The target is a gammaproteobacterial dihydrofolate reductase, the enzyme that reduces dihydrofolate to tetrahydrofolate. The site spans two short helical stretches and neighbouring loops, where nonpolar side chains lie among basic and polar ones.

Target sequence: MRIAMIAAMANNRVIGKNNQMPWHLPADLKHFKKVTLGKPVIMGRKTYQSIGKALPGRRNIVISRQSGALSTDADWVQSIEQAFALVKHEDEVMVIGGAEIYRQVLPLADTLYITDIDLSVEGDAFFPDYSKAANWLEVASESHPPDPQNPHSYHFRTLNRE

The starting binder is a helical miniprotein of 94 residues: MKEKKKKDLEKFIKEVFREFAIEIQEFMSLVYEVRKNGGNEKDFEKVEEALERLIKRMYIYMVEKDYSEGEVHEFYEIFLEIFRKRFRKFLFRN

All structures here are models, and every effect on binding is computed rather than measured.

## Round 1

R57Q with E69M leaves the ranking essentially unchanged. Glutamine in the binder's second helix keeps arginine's hydrogen bond to the target's Q49 backbone, suggesting that this contact needs no charge. Methionine in the third helix still touches the target's K30 and adds P26. Neither mutation is kept.

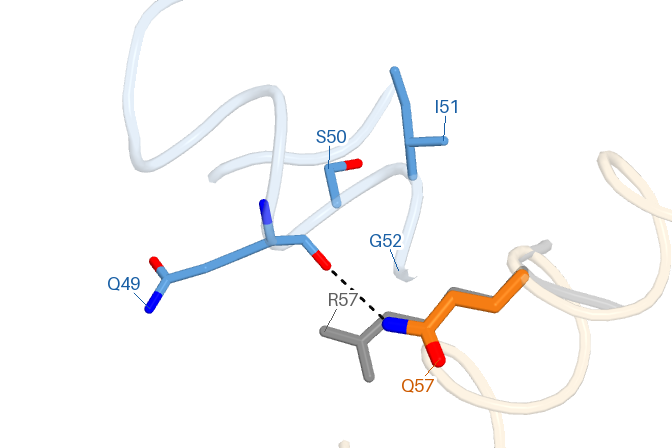
R57Q beside target Q49, S50, I51 and G52, with the old side chain gray, the new one orange and target residues blue. These views use one predicted model apiece and draw its polar contacts as dashes; the discussion ignores those that don't recur across predictions.

## Round 2

E52G ranks higher and gives the new working design. Either residue at this second-helix position only grazes the target's Q20, but the neighbours shift. Binder K56 trades its hydrogen bond to M21 for one to S50, and R57 gains the S50 backbone and I51, while binder E19 and F20 stop resting against K53. Removing the side chain may let the helix settle differently.

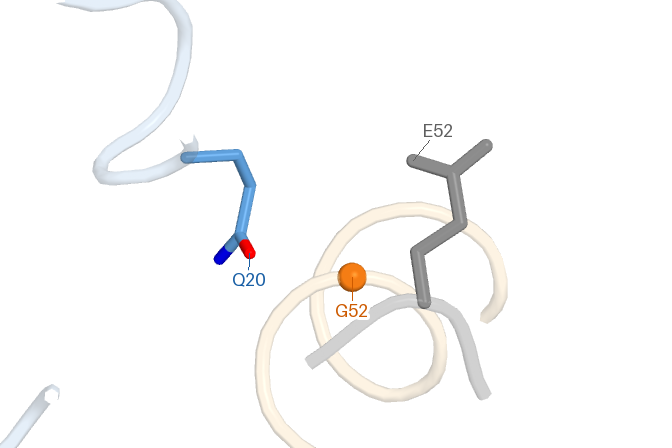
E52G near target Q20.

## Round 3

V63Y, E69N and H73L together rank lower and are dropped. Beforehand, V63 sits against the target's L29, K30 and K33, E69 hydrogen-bonds to N150, and H73 to H24 and the P148 backbone. The variant cannot be placed reliably, so crowding by tyrosine and lost hydrogen bonds are only possibilities.

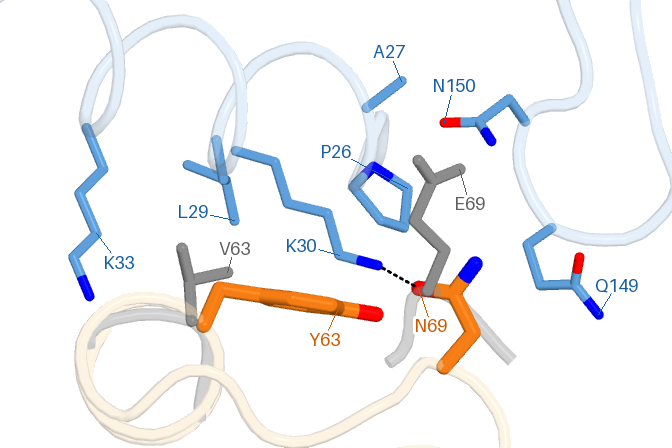
E69N and V63Y with target P26, A27, L29, K30, K33, Q149 and N150.

## Round 4

E69R alone brings a large predicted loss. The glutamate lies against the target's A27, K30 and Q149, close to the like-charged D147. Arginine might seem a natural partner for that aspartate, but it also brings length and positive charge toward K30. That may be the trouble, though the binder's position becomes too uncertain to tell. E69 stays.

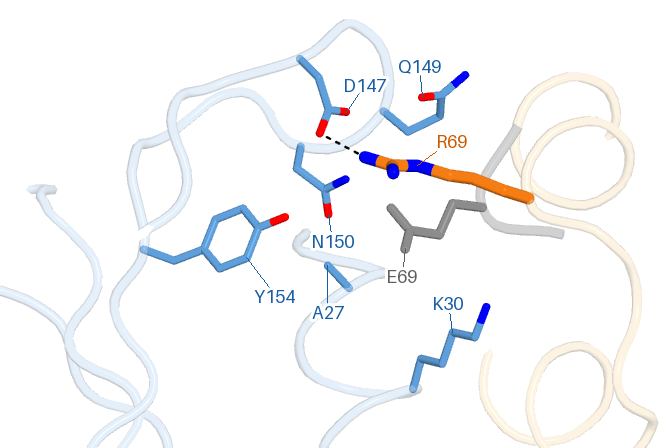
E69R among target A27, K30, D147, Q149, N150 and Y154.

## Round 5

E15Y ranks far lower and is discarded. This first-helix glutamate has no consistent contact with the target, and the tyrosine variant yields no trustworthy model of the complex. The contacts do not explain the result.

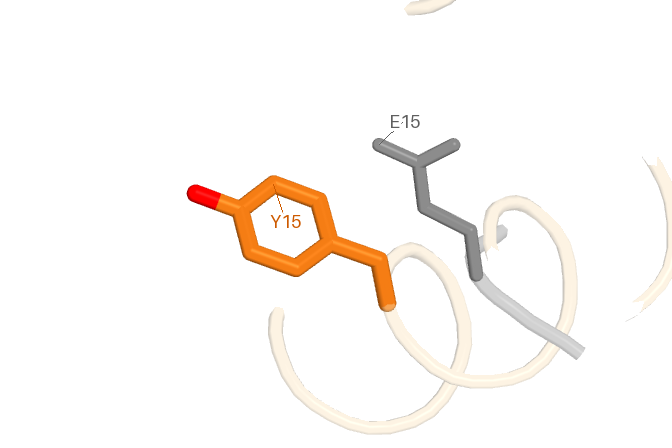
E15Y, with no target residue near enough to draw.

## Round 6

The combination E49T, G70S and Y76E is a predicted loss and is set aside. The shorter threonine gives up E49's hydrogen bond to the target's N19, and glutamate barely reaches H24, where the Y76 ring rested. Position 70 is marginal either way. Binder R57 also loses S50 and I51, so several losses could contribute.

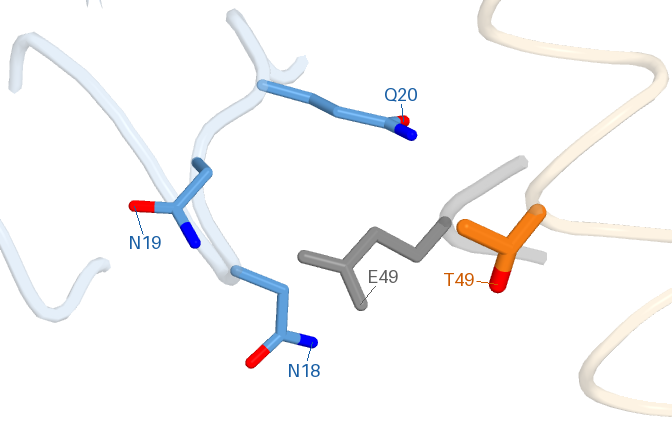
E49T beside target N18, N19 and Q20.

## Round 7

With F12I and E69L the binder ranks higher, and both are carried forward. Position 12, in the first helix, stays off the interface. Leucine at 69 gives up the hydrogen bond to N150 but removes the charge near D147 and nestles against the target's P26, A27 and the K30 side chain, a plausible home for hydrocarbon. Binder I55 and I60 also pick up H24 and L29 respectively, although the pairing leaves the credit unassigned.

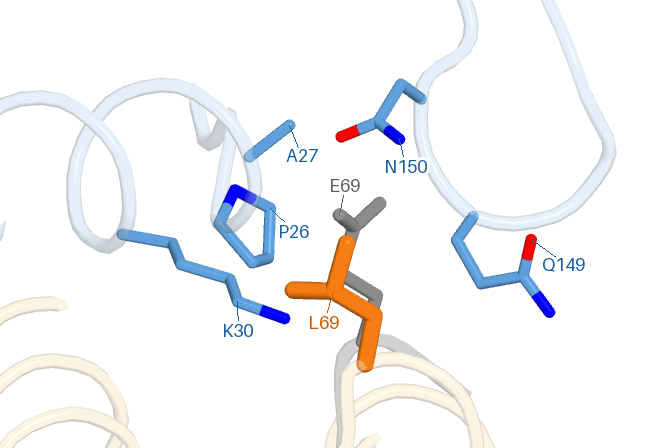
E69L with target P26, A27, K30, Q149 and N150.

## Round 8

K56L, G70E and Y76T produce a predicted gain, and all join the working design. Leucine keeps lysine's contact with the target's M21 and replaces the hydrogen bond to S50 with simple packing. In the third helix, position 70 still only brushes Q149, and neither residue at 76 engages the target consistently in these models. A nonpolar partner for methionine is the most visible explanation, but it is not isolated.

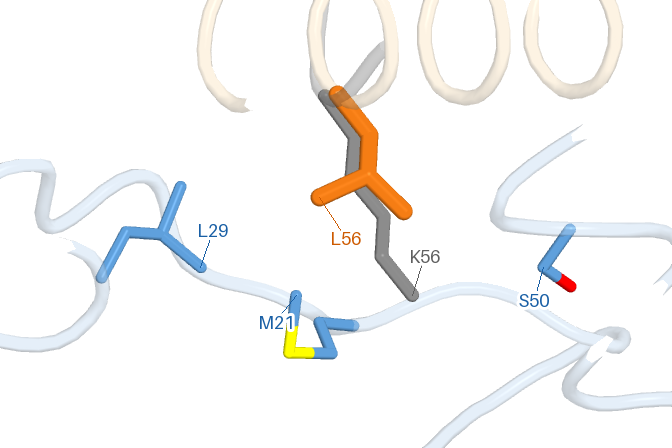
K56L with target M21, L29 and S50.

## Round 9

Reverting position 69 with L69E ranks lower, so leucine stays. Glutamate touches the same P26, A27 and K30, and even recovers Q149 and the N150 hydrogen bond, yet it again sits near the target's D147. Repulsion and the cost of stripping water from a carboxylate probably outweigh the extra contacts. This single mutation shows that leucine itself helps the prediction.

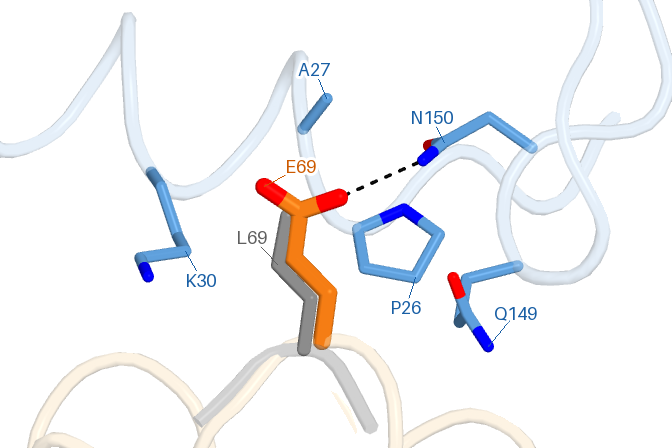
L69E with target P26, A27, K30, Q149 and N150.

## Round 10

A predicted gain follows Y59A with R86E, and both are kept. The second-helix tyrosine lay across the target's H24, P26 and L29, whereas alanine hardly reaches H24 and L29. Binder L56 now meets L29 instead of S50, so removing the ring may make room for a better fit. Position 86, in the third helix, is off the interface, but its charge reversal could also matter.

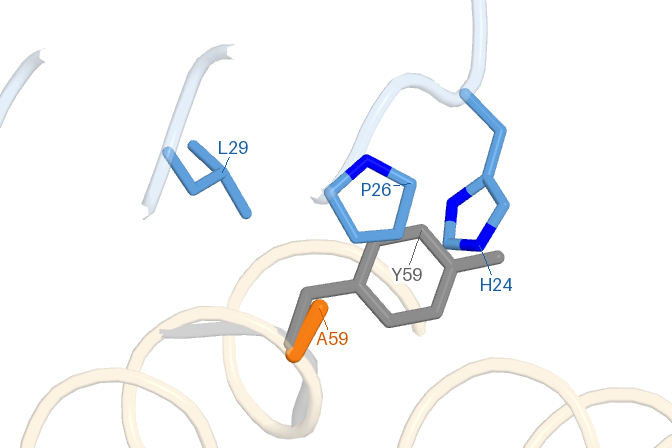
Y59A near target H24, P26 and L29.

## Round 11

K4E with E48S makes no real difference to the ranking, and neither is adopted. Position 4, in the first helix, is clear of the target, and position 48, in the second, only skims Q20 as glutamate or serine. Little changes at the interface.

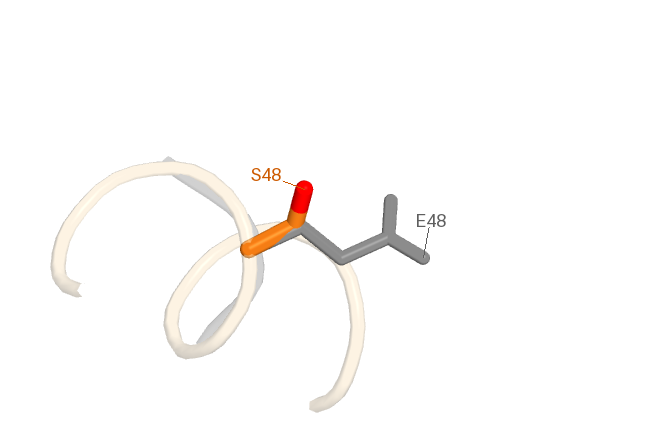
E48S, with no target residue within drawing range.

## Round 12

G52L and V72F cause a large predicted loss and are rejected. Leucine touches the target's Q20 no more than glycine does, while the third-helix phenylalanine adds H24 to valine's contact with P26. Meanwhile binder L56 and I60 both lose L29. Added bulk at either position may prop the helices away from that nonpolar patch.

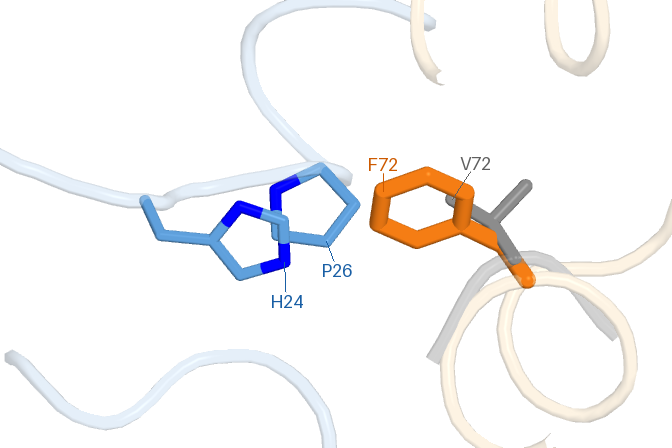
V72F beside target H24 and P26.

## Round 13

E49W paired with I60G ranks lower, and the working design stands. Tryptophan keeps the target's Q20, adds N18 and gains a hydrogen bond through its backbone. Glycine, however, strips away the isoleucine that touched L29 and I51, and binder R57 loses I51 and G52. New contacts at the edge seemingly cannot pay for a central gap, and glycine may also loosen the helix.

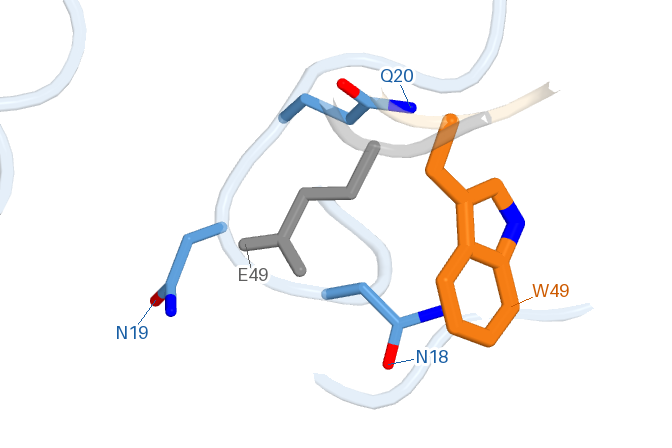
E49W with target N18, N19 and Q20.

## Round 14

Making E19S and E64Q gives a predicted loss, so both glutamates stay. Serine abandons the first helix's salt bridge to the target's K53. Glutamine, at the end of the second helix, keeps K33 and P56 but reduces the R58 salt bridge to a hydrogen bond. Binder L56 also slips off L29. Charge pairing probably matters, though the two bridges are not tested separately.

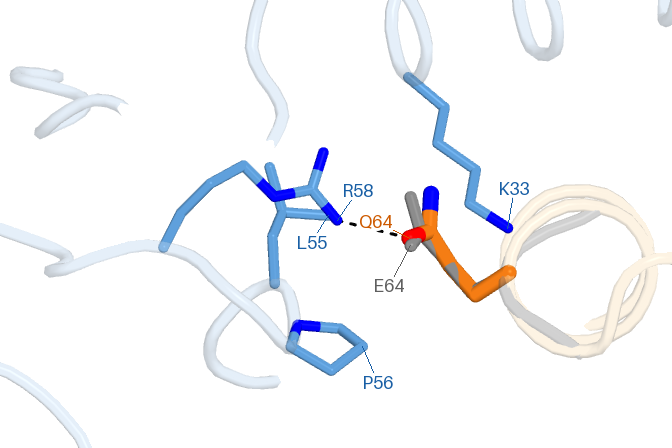
E64Q with target K33, L55, P56 and R58.

## Round 15

I60F with E64R ranks far lower and is not retained. Phenylalanine may be too large for isoleucine's place between the target's L29 and I51, and arginine would face R58 and K33 with a like charge. Both are inferences, since the variant has no dependable placement.

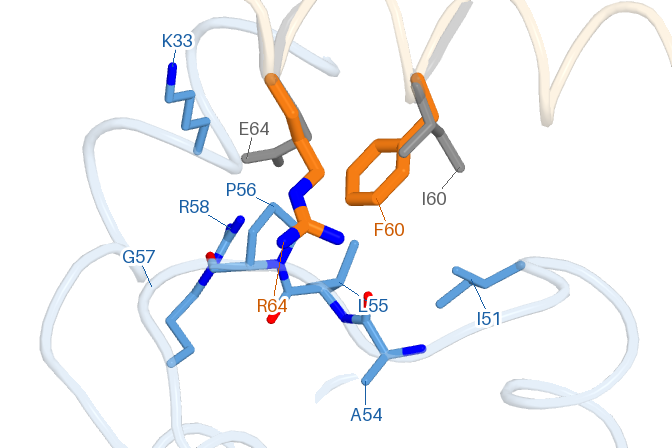
I60F and E64R laid onto the earlier design's pose, with target K33, I51, A54, L55, P56, G57 and R58.

## Round 16

R53I and I60L come out level with the working design and are not taken up. Leucine meets the target's L29 and I51 just as isoleucine does, and position 53 remains peripheral near Q20 and S50. New hydrogen bonds from binder E48 and E49 to the N19–Q20 loop bring no net predicted gain.

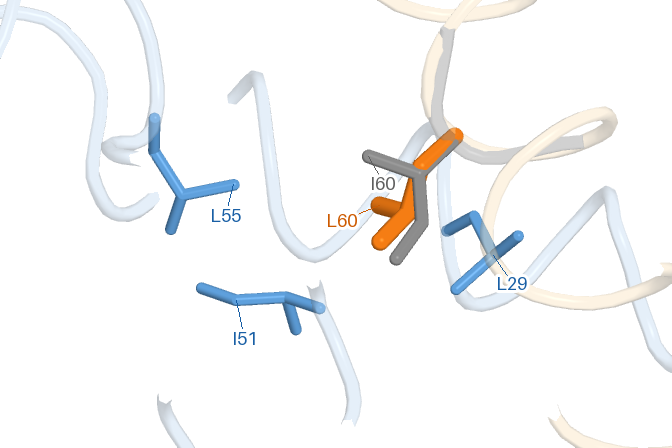
I60L with target L29, I51 and L55.

## What the target wants

The best design is the one from round 10, carrying F12I, E52G, K56L, Y59A, E69L, G70E, Y76T and R86E. It ranks far higher than the start, and its interface is modelled with confidence.

Final sequence: MKEKKKKDLEKIIKEVFREFAIEIQEFMSLVYEVRKNGGNEKDFEKVEEALGRLILRMAIYMVEKDYSLEEVHEFTEIFLEIFRKEFRKFLFRN

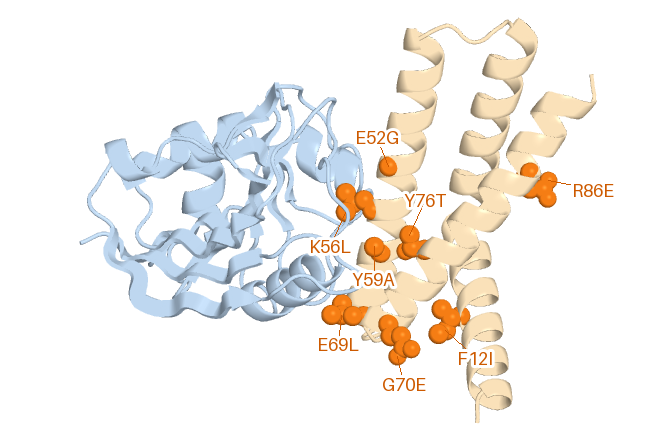
The final complex, target pale blue and binder pale orange, with side chains that differ from the start as orange spheres.

The predictions favor a centre of medium-sized aliphatic side chains. Binder L56, isoleucine or leucine at 60, and V63 cover the target's M21, L29 and I51, while L69 and V72 meet the patch around P26. Binder R57 hydrogen-bonds to the Q49 and S50 backbone, and E49, H73 and T76 touch Q20, Q149 and H24 respectively. Around the rim, acidic E19, E64 and D66 pair with the target's K53, R58 and K33.

The models also favor small residues at 52 and 59, though only 52 is tested alone. They disfavor glutamate or arginine at 69 and tyrosine at 15. Combined mutations further suggest avoiding aromatics at 60, 63 and 72, glycine at 60, and removal of the rim's negative charges. Throughout, a close fit around the target's L29 appears to count for more than extra contacts at the edge.